# Mutating a minibinder against a RelA/SpoT domain-containing protein

The target is a RelA/SpoT domain-containing protein from Pseudomonadota.

Target sequence: MRSAISKTSIDALGERLRGGNLSDDDLRQLDSYRRTFADAYESVISAVRGLDLEPTGRPAKSTPAIVAKLRRGSIRLSQMQDIAGCRLVIDDTLHQNRVIHGLTSLFDNTLVHDRREMPNNGYRGVHVIVVINDRAVEIQVRTALQHVWAELSEKLSDVVGPDIKYGMGDPLCLELLERYSLLIAAIEGLEMDAAPQKLLEMKQYLKNKIQAAIRQLADFTGG

Starting minibinder sequence: MTKKEINKKIYEALENDDDEAFNKYLEEYKDLYSAKRQLIVKLSASLPGGMGKEVLKEYFRRQ

Folding the sequences together gives this model.
Amino acid sequence: MRSAISKTSIDALGERLRGGNLSDDDLRQLDSYRRTFADAYESVISAVRGLDLEPTGRPAKSTPAIVAKLRRGSIRLSQMQDIAGCRLVIDDTLHQNRVIHGLTSLFDNTLVHDRREMPNNGYRGVHVIVVINDRAVEIQVRTALQHVWAELSEKLSDVVGPDIKYGMGDPLCLELLERYSLLIAAIEGLEMDAAPQKLLEMKQYLKNKIQAAIRQLADFTGG
Amino acid sequence: MTKKEINKKIYEALENDDDEAFNKYLEEYKDLYSAKRQLIVKLSASLPGGMGKEVLKEYFRRQ
């Protein structure tokens, strides 16, 4: 059915999934929609590898994750930009900037969401959205420190619930995430000017502190 | 000791830089709060450069 792929059909499906009664037909339709991202995803992965980069990703977000995201807000299913996605972890912001520029030059149809100056609840990654044949693929471009922060946020959310990812919930958790976010931004702000060896030591120290926190959270969730 | 009483004692220990009192009342704290809460306090205390004390002092002041 041609209308099963239409934006109207996709958005009607999204509203049924948001509504909570997940029929087998609705789940099959969502799985069908998810599969339509595979070609765009593989094209993006292949092109990014052509730049000598090592993306990690998946061709489609899981059905439970899509439903959860729909239920958290009012976004239409056809407007969800992260169904297909991959990630690049880059050494520092200077290299991050070059990668972002390379991606926007490589692909004809891109949109950049840059959270570094105005972070999203502490998250400072840069997302490049590529649209191929009317399917969006999200490329997350993170520095090593931005990535380890994101891992902390995820592990903390595993312990205290997802609200903290959206700026809600336990105020001590939110403060912890904010303080690490500010430290990362301060250290990365020195990349143009600071002596390379001292800056590397500061980055490693901060990375180690965050990784220790992640390990403690992982140990807690294993219980 | 109540949660309000232990929180006040912890705040006072932090305000006075009294590490012995802080550690003492944290031990009593774990009898009153969940393992989850205890973990979050521990992680906050580990923040670099004295930042942990500032965050915890403000947190316990508000409790």
């Amino acid at each position: 059915m041609r209308s099963a792929i239409s934006k109207t059909s996709i958005d009607a499906l999204g509203e049924r999934l948001r509504g909570g009664n997940l029929s087998d037909d609705d789940l099959r339709q969502l799985d069908s929609y998810r599969r339509t991202f595979a070609d765009a995803y593989e094209s993006v992965i292949s092109a990014v590898r052509g730049l000598d980069l090592e993306p990690t990703g998946r061709p489609a977000k899981s059905t439970p994750a899509i439903v959860a995201k729909l239920r958290r807000g009012s976004i239409r299913l056809s407007q969800m930009q992260d169904i297909a996605g991959c990630r690049l972890v880059i050494d520092d912001t200077l290299h991050q900037n070059r990668v972002i520029h390379g991606l926007t030059s490589l692909f004809d149809n891109t949109l950049v969401h840059d959270r570094r100056e105005m972070p999203n609840n502490g998250y400072r990654g840069v997302h490049v959205i590529v649209v191929i044949n009317d399917r969006a693929v999200e490329i997350q471009v993170r520095t090593a420190l931005q990535h380890v922060w994101a891992e902390l946020s995820e592990k903390l959310s595993d312990v205290v619930g997802p609200d903290i990812k959206y700026g809600m919930g336990d105020p001590l958790c939110l403060e912890l995430l904010e303080r690490y976010s500010l430290l990362i931004a301060a250290i990365e702000g020195l990349e143009m000017d600071a002596a390379p060896q001292k800056l590397l030591e500061m980055k490693q120290y901060l990375k180690n502190k965050i990784q220790a926190a992640i390990r403690q959270l992982a140990d807690f969730t294993g219980g | 000791m109540t949660k309000k009483e232990i929180n006040k004692k912890i705040y006072e220990a932090l305000e006075n830089d009294d590490d012995e009192a802080f550690n003492k009342y944290l031990e009593e704290y774990k009898d009153l709060y969940s393992a989850k809460r205890q973990l979050i306090v521990k992680l906050s205390a580990s923040l670099p450069g004295g930042m942990g004390k500032e965050v915890l002092k403000e947190y316990f002041r508000r409790q």

All structures and binding effects described here are computed, and none has been measured.

## Step 1: P48E

The binder's loop residue P48 rests against target Y180, L183, Y205 and K209. With glutamate there, the design is far less likely to bind, by the model, and the parent sequence stands. The variant cannot be placed reliably on the target. A charge is probably costly in this largely aromatic and aliphatic patch, and the loop may also miss proline's rigidity.

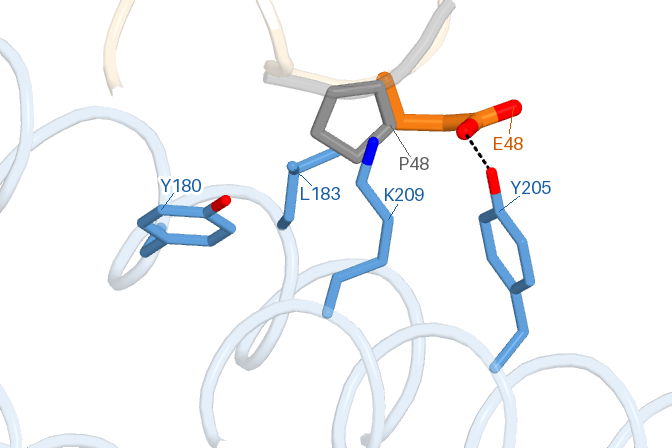
P48E, with the old side chain in gray, the new one in orange, and target Y180, L183, Y205 and K209 in blue. Each close-up shows one of several predicted models, with close polar atoms joined by dashes; the text counts only contacts that most of the models share.

## Step 2: S46G

S46, in binder helix 3, hydrogen-bonds through its backbone to target K209. Predicted affinity is about the same with glycine, and the mutation is dropped. The bond survives, as it needs no side chain, although binder P48 loses its contact with target K209.

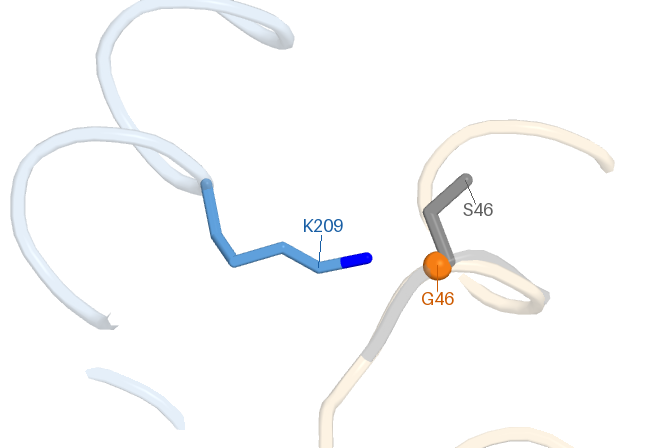
S46G beside target K209.

## Step 3: A35Y+L47F

Binder A35, in helix 3, grazes target F220, while loop residue L47 lies against target L176, R179 and Y180. The pair lowers predicted affinity and is discarded. Y35 leans on target F220 and F47 adds target L183, but binder P48 and M51 both lose L183, and binder S44 loses target L172. The phenyl ring may crowd its neighbors, though neither mutation is tested alone.

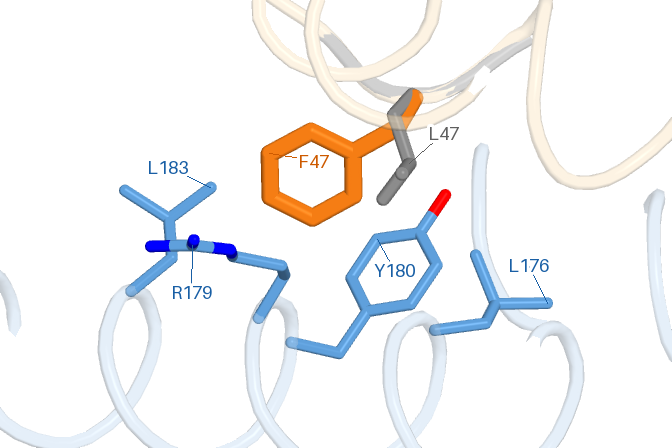
L47F among target L176, R179, Y180 and L183.

## Step 4: M51Q

M51, in binder helix 4, touches target R179 and L183. By the model, the variant is about as likely to bind as the parent sequence, which stays. Q51 trades those contacts for a hydrogen bond to target R179, apparently an even exchange.

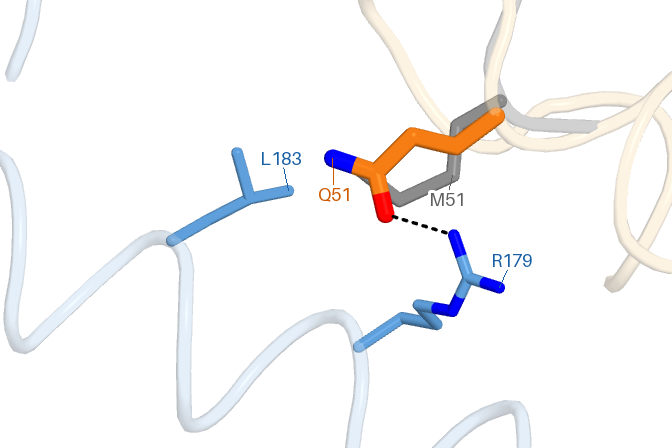
M51Q with target R179 and L183.

## Step 5: S44Q

S44, in binder helix 3, sits against target L172. Predicted affinity is higher with glutamine, and this variant becomes the parent sequence. Q44 only brushes target L172, E175 and L176, and binder V55 loses target R179, so the contacts do not explain the gain. Glutamine's greater preference for a helix may contribute.

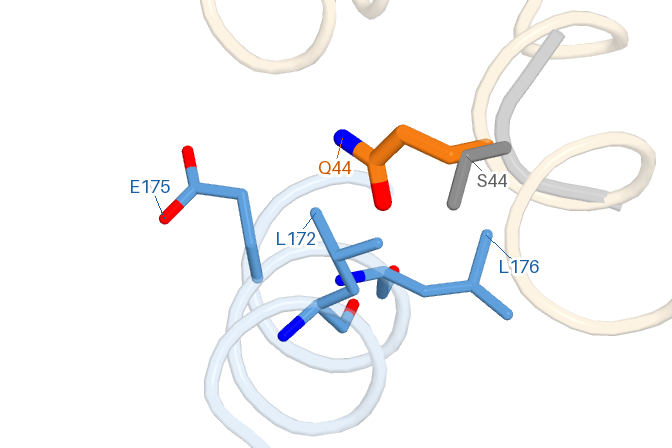
S44Q near target L172, E175 and L176.

## Step 6: L47M

Binder L47 meets target L176, R179 and Y180 from the loop. Methionine leaves predicted affinity essentially unchanged, so the parent sequence keeps leucine. M47 reaches the same residues, suggesting that either hydrophobic chain fits. Elsewhere, binder Q44 settles against target L176, while binder P48 loses target K209.

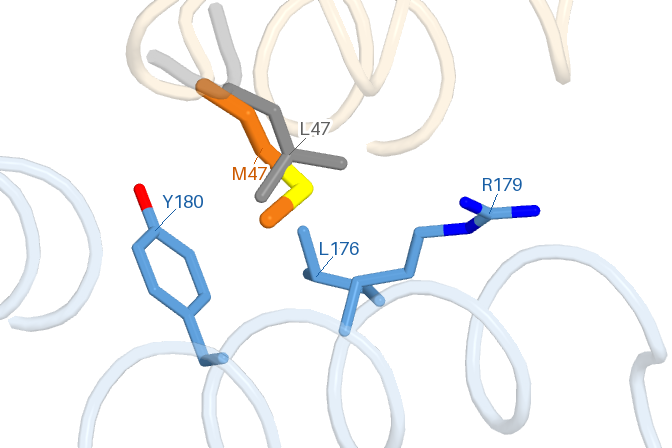
L47M against target L176, R179 and Y180.

## Step 7: S34G+L47M

Binder S34 is a loop residue with no lasting target contact, and L47 touches target L176, R179 and Y180. The double mutant is more likely to bind, by the model, and both mutations enter the parent sequence. G34 also stays clear of the target, M47 keeps leucine's partners, and binder Q44 again closes on target L176. Since L47M alone is neutral, S34G appears to make the difference, at least alongside M47. The contacts do not show why; glycine may ease the turn into helix 3.

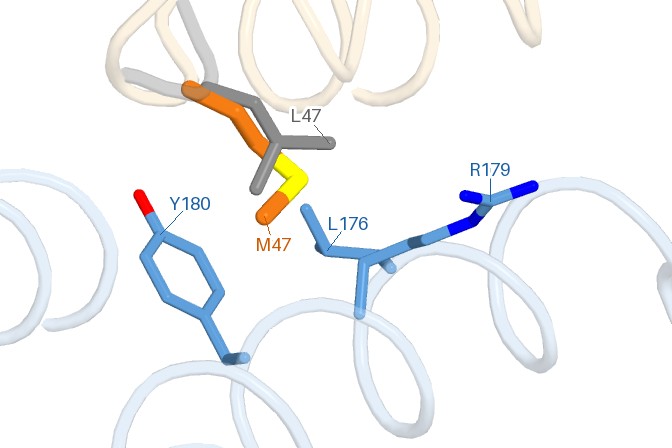
L47M, made together with S34G, beside target L176, R179 and Y180.

## Step 8: R37Q

R37, in binder helix 3, forms a salt bridge with target D170. Predicted affinity holds roughly level with glutamine, and the mutation is not kept. Q37 only skims target D170 and L172. The bridge therefore seems to add little, as is common for ion pairs that compete with water.

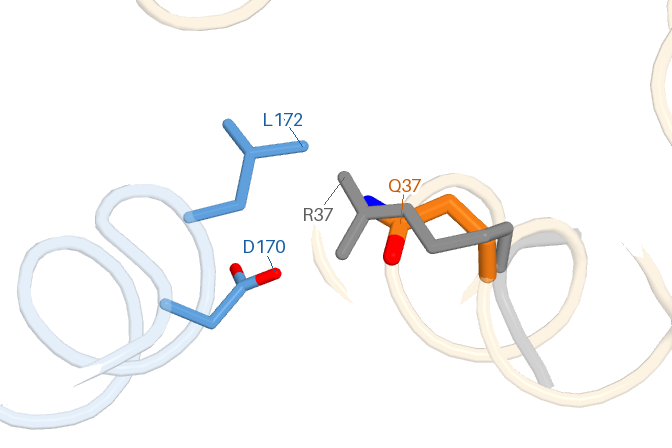
R37Q near target D170 and L172.

## Step 9: P48T+Y59S

Binder P48 nestles among target Y180, L183, Y205 and K209, and Y59, in binder helix 4, touches target L172. Predicted affinity is far lower, and the parent sequence stays. T48 retains only target Y205 and K209, S59 makes no stable contact, and binder Q44 loses a hydrogen bond to the backbone of target L176. Reduced nonpolar contact is a plausible cause, but the cost cannot be divided between the mutations.

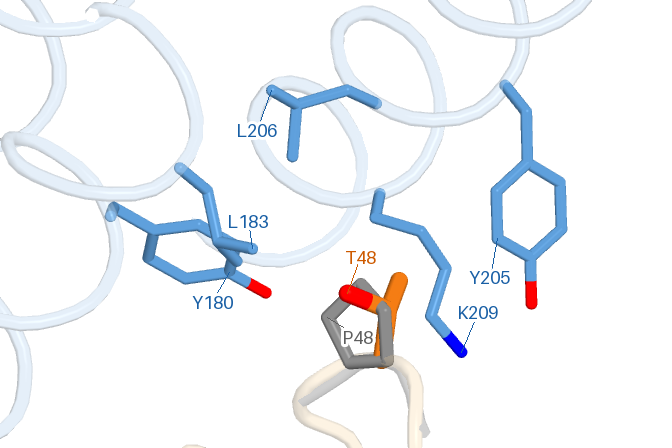
P48T with target Y180, L183, Y205, L206 and K209.

## Step 10: K36E+P48M

K36, in binder helix 3, hydrogen-bonds to the backbone of target V159 and lies along V159 and F220. Binder P48 covers target Y180, L183, Y205 and K209. By the model, this pair makes binding less likely, and it is set aside. E36 touches target V159, V160 and F220 but loses the hydrogen bond, which a carboxylate cannot donate. M48 contacts target Y205, L206 and K209, leaving Y180 and L183. Either loss could matter, even though binder A35 gains contact with target F220.

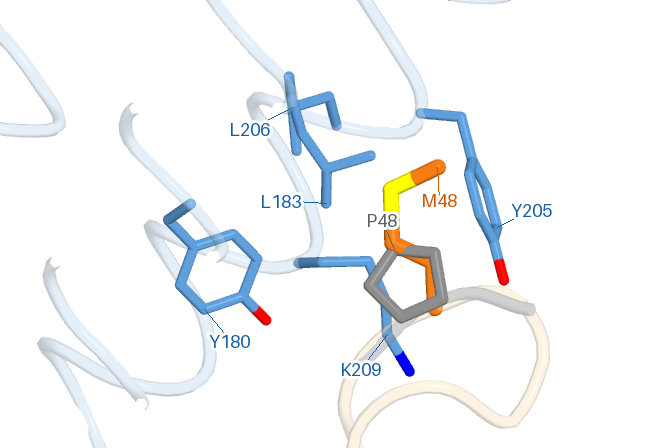
P48M among target Y180, L183, Y205, L206 and K209.

## Step 11: R37S+P48K

Binder R37 pairs with target D170, and binder P48 occupies the patch around target Y180 and Y205. The model makes this variant far less likely to bind, so it is rejected. S37 has no persistent partner and K48 keeps only target Y205, while binder A35 and K36 gain target F220 and V160, respectively. Losing the salt bridge costs little in step 8, which points toward P48K, although R37S is never tested alone.

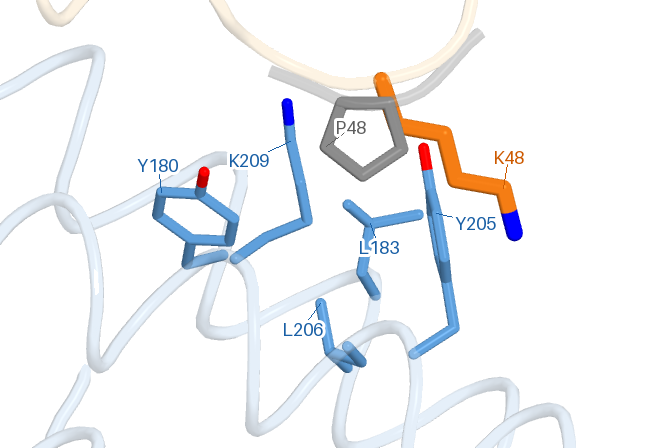
P48K beside target Y180, L183, Y205, L206 and K209.

## Step 12: L43I+M47Q

L43, in binder helix 3, fits among target L176, A213, Q216 and L217, and binder M47 contacts target L176, R179 and Y180. Predicted affinity comes out lower, and neither mutation is carried forward. I43 keeps the same partners, whereas Q47 loses target R179. A polar amide may suit this surface poorly, or branched isoleucine may sit less comfortably in the helix; this step cannot separate the two.

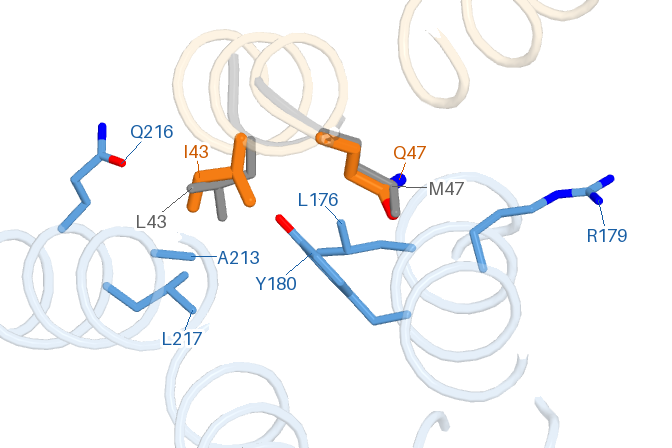
L43I+M47Q with target L176, R179, Y180, A213, Q216 and L217.

## Step 13: S46Q

Binder S46 uses its backbone to hydrogen-bond to target K209. With glutamine, binding is about equally likely by the model, and serine stays. Q46 keeps that bond and adds one to target Q216, but binder Q44 loses its bond to the backbone of target L176. The changes may cancel.

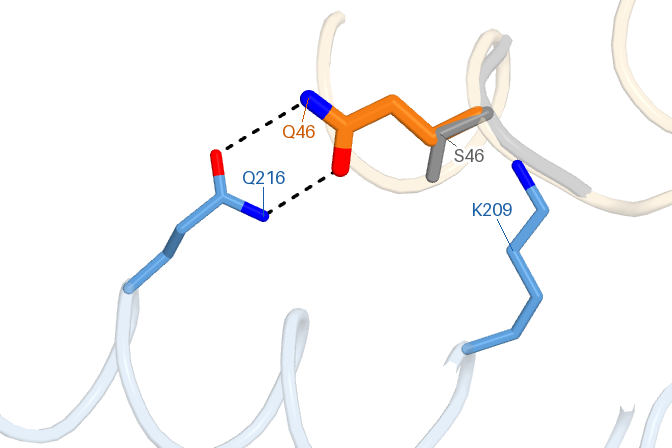
S46Q beside target K209 and Q216.

## Step 14: P48S+Y59W

Binder P48 contacts target Y180, L183, Y205 and K209, and binder Y59 rests on target L172. The pair gives far lower predicted affinity and is dropped. W59 spans target P171 and L172, but S48 makes only glancing contact with proline's former partners and target L206. Loss of proline is the likelier cause, given the other variants at position 48, though a cost from tryptophan is not excluded.

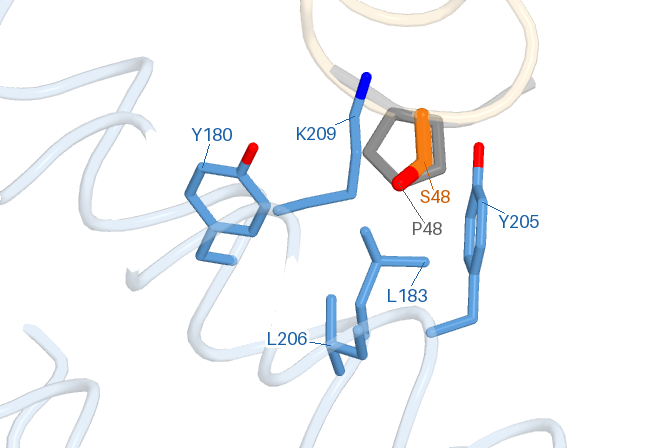
P48S near target Y180, L183, Y205, L206 and K209.

## Step 15: A35V+K36L

Binder A35 lightly touches target F220, while binder K36 lies against target V159 and F220 and hydrogen-bonds to the V159 backbone. Binding becomes far less likely, by the model, and the parent sequence is retained. No dependable bound structure emerges, so the new contacts are unknown. Leucine's side chain cannot supply lysine's hydrogen bond, and valine is less suited to a helix than alanine; either could contribute.

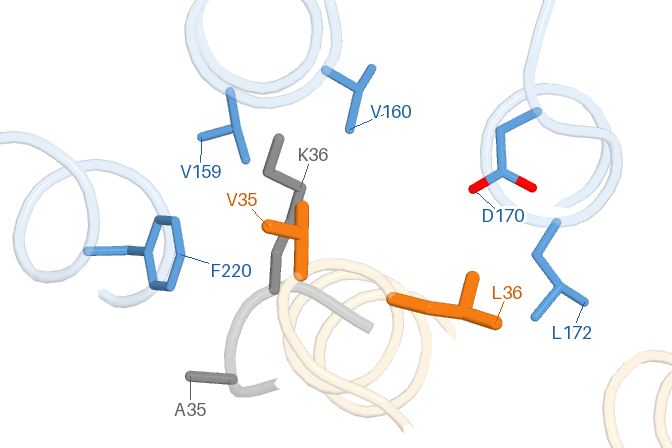
A35V+K36L overlaid on the parent sequence's pose, with target V159, V160, D170, L172 and F220.

## The design carrying S34G+S44Q+L47M

The best design is the one from step 7. By the model, it is far more likely to bind than the starting minibinder, and its interface is predicted with confidence.

Final sequence: MTKKEINKKIYEALENDDDEAFNKYLEEYKDLYGAKRQLIVKLQASMPGGMGKEVLKEYFRRQ

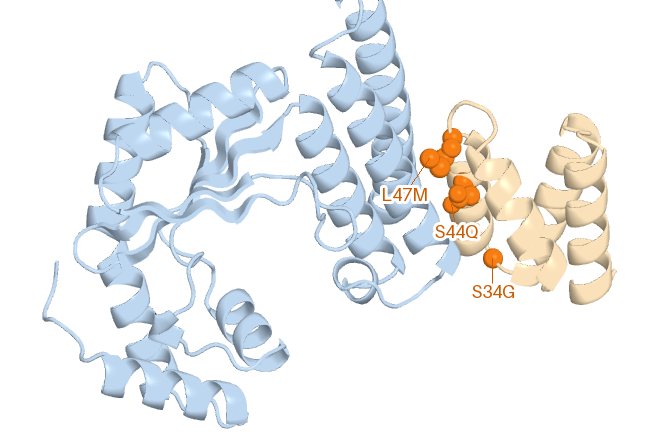
The final complex, with the target in pale blue, the binder in pale orange and the side chains that differ from the start as orange spheres.

## What this target wants from a binder

The predictions favor a largely hydrophobic face laid across the target's helices. From binder helix 3, L39 covers target L217 and F220, I40 covers target V160, L172 and C173, and L43 sits between target L176 and L217. From helix 4, L56 and Y59 meet target L172, and V55 meets target E175 and R179. None of these is mutated alone, so their roles are inferred mainly from contacts.

The clearest preference is for proline at binder position 48, against target Y180, L183, Y205 and K209. Every variant replacing it has lower predicted affinity, usually by a large margin, though only P48E isolates the position. Next door, the predictions favor leucine or methionine at 47; phenylalanine and glutamine each appear in a pair that fares worse. They also favor keeping binder K36, which bonds to the backbone of target V159, again on evidence from paired mutations.

Predicted gains come with glutamine at binder position 44 and, alongside M47, glycine at 34, possibly through the binder's own conformation. Binder positions 37, 46 and 51 tolerate the single mutations tried, and new hydrogen bonds from 46 or 51 bring no net benefit. Above all, the predictions argue against putting charge into the binder's loop at 48 or uncovering the target's Y180 and L183.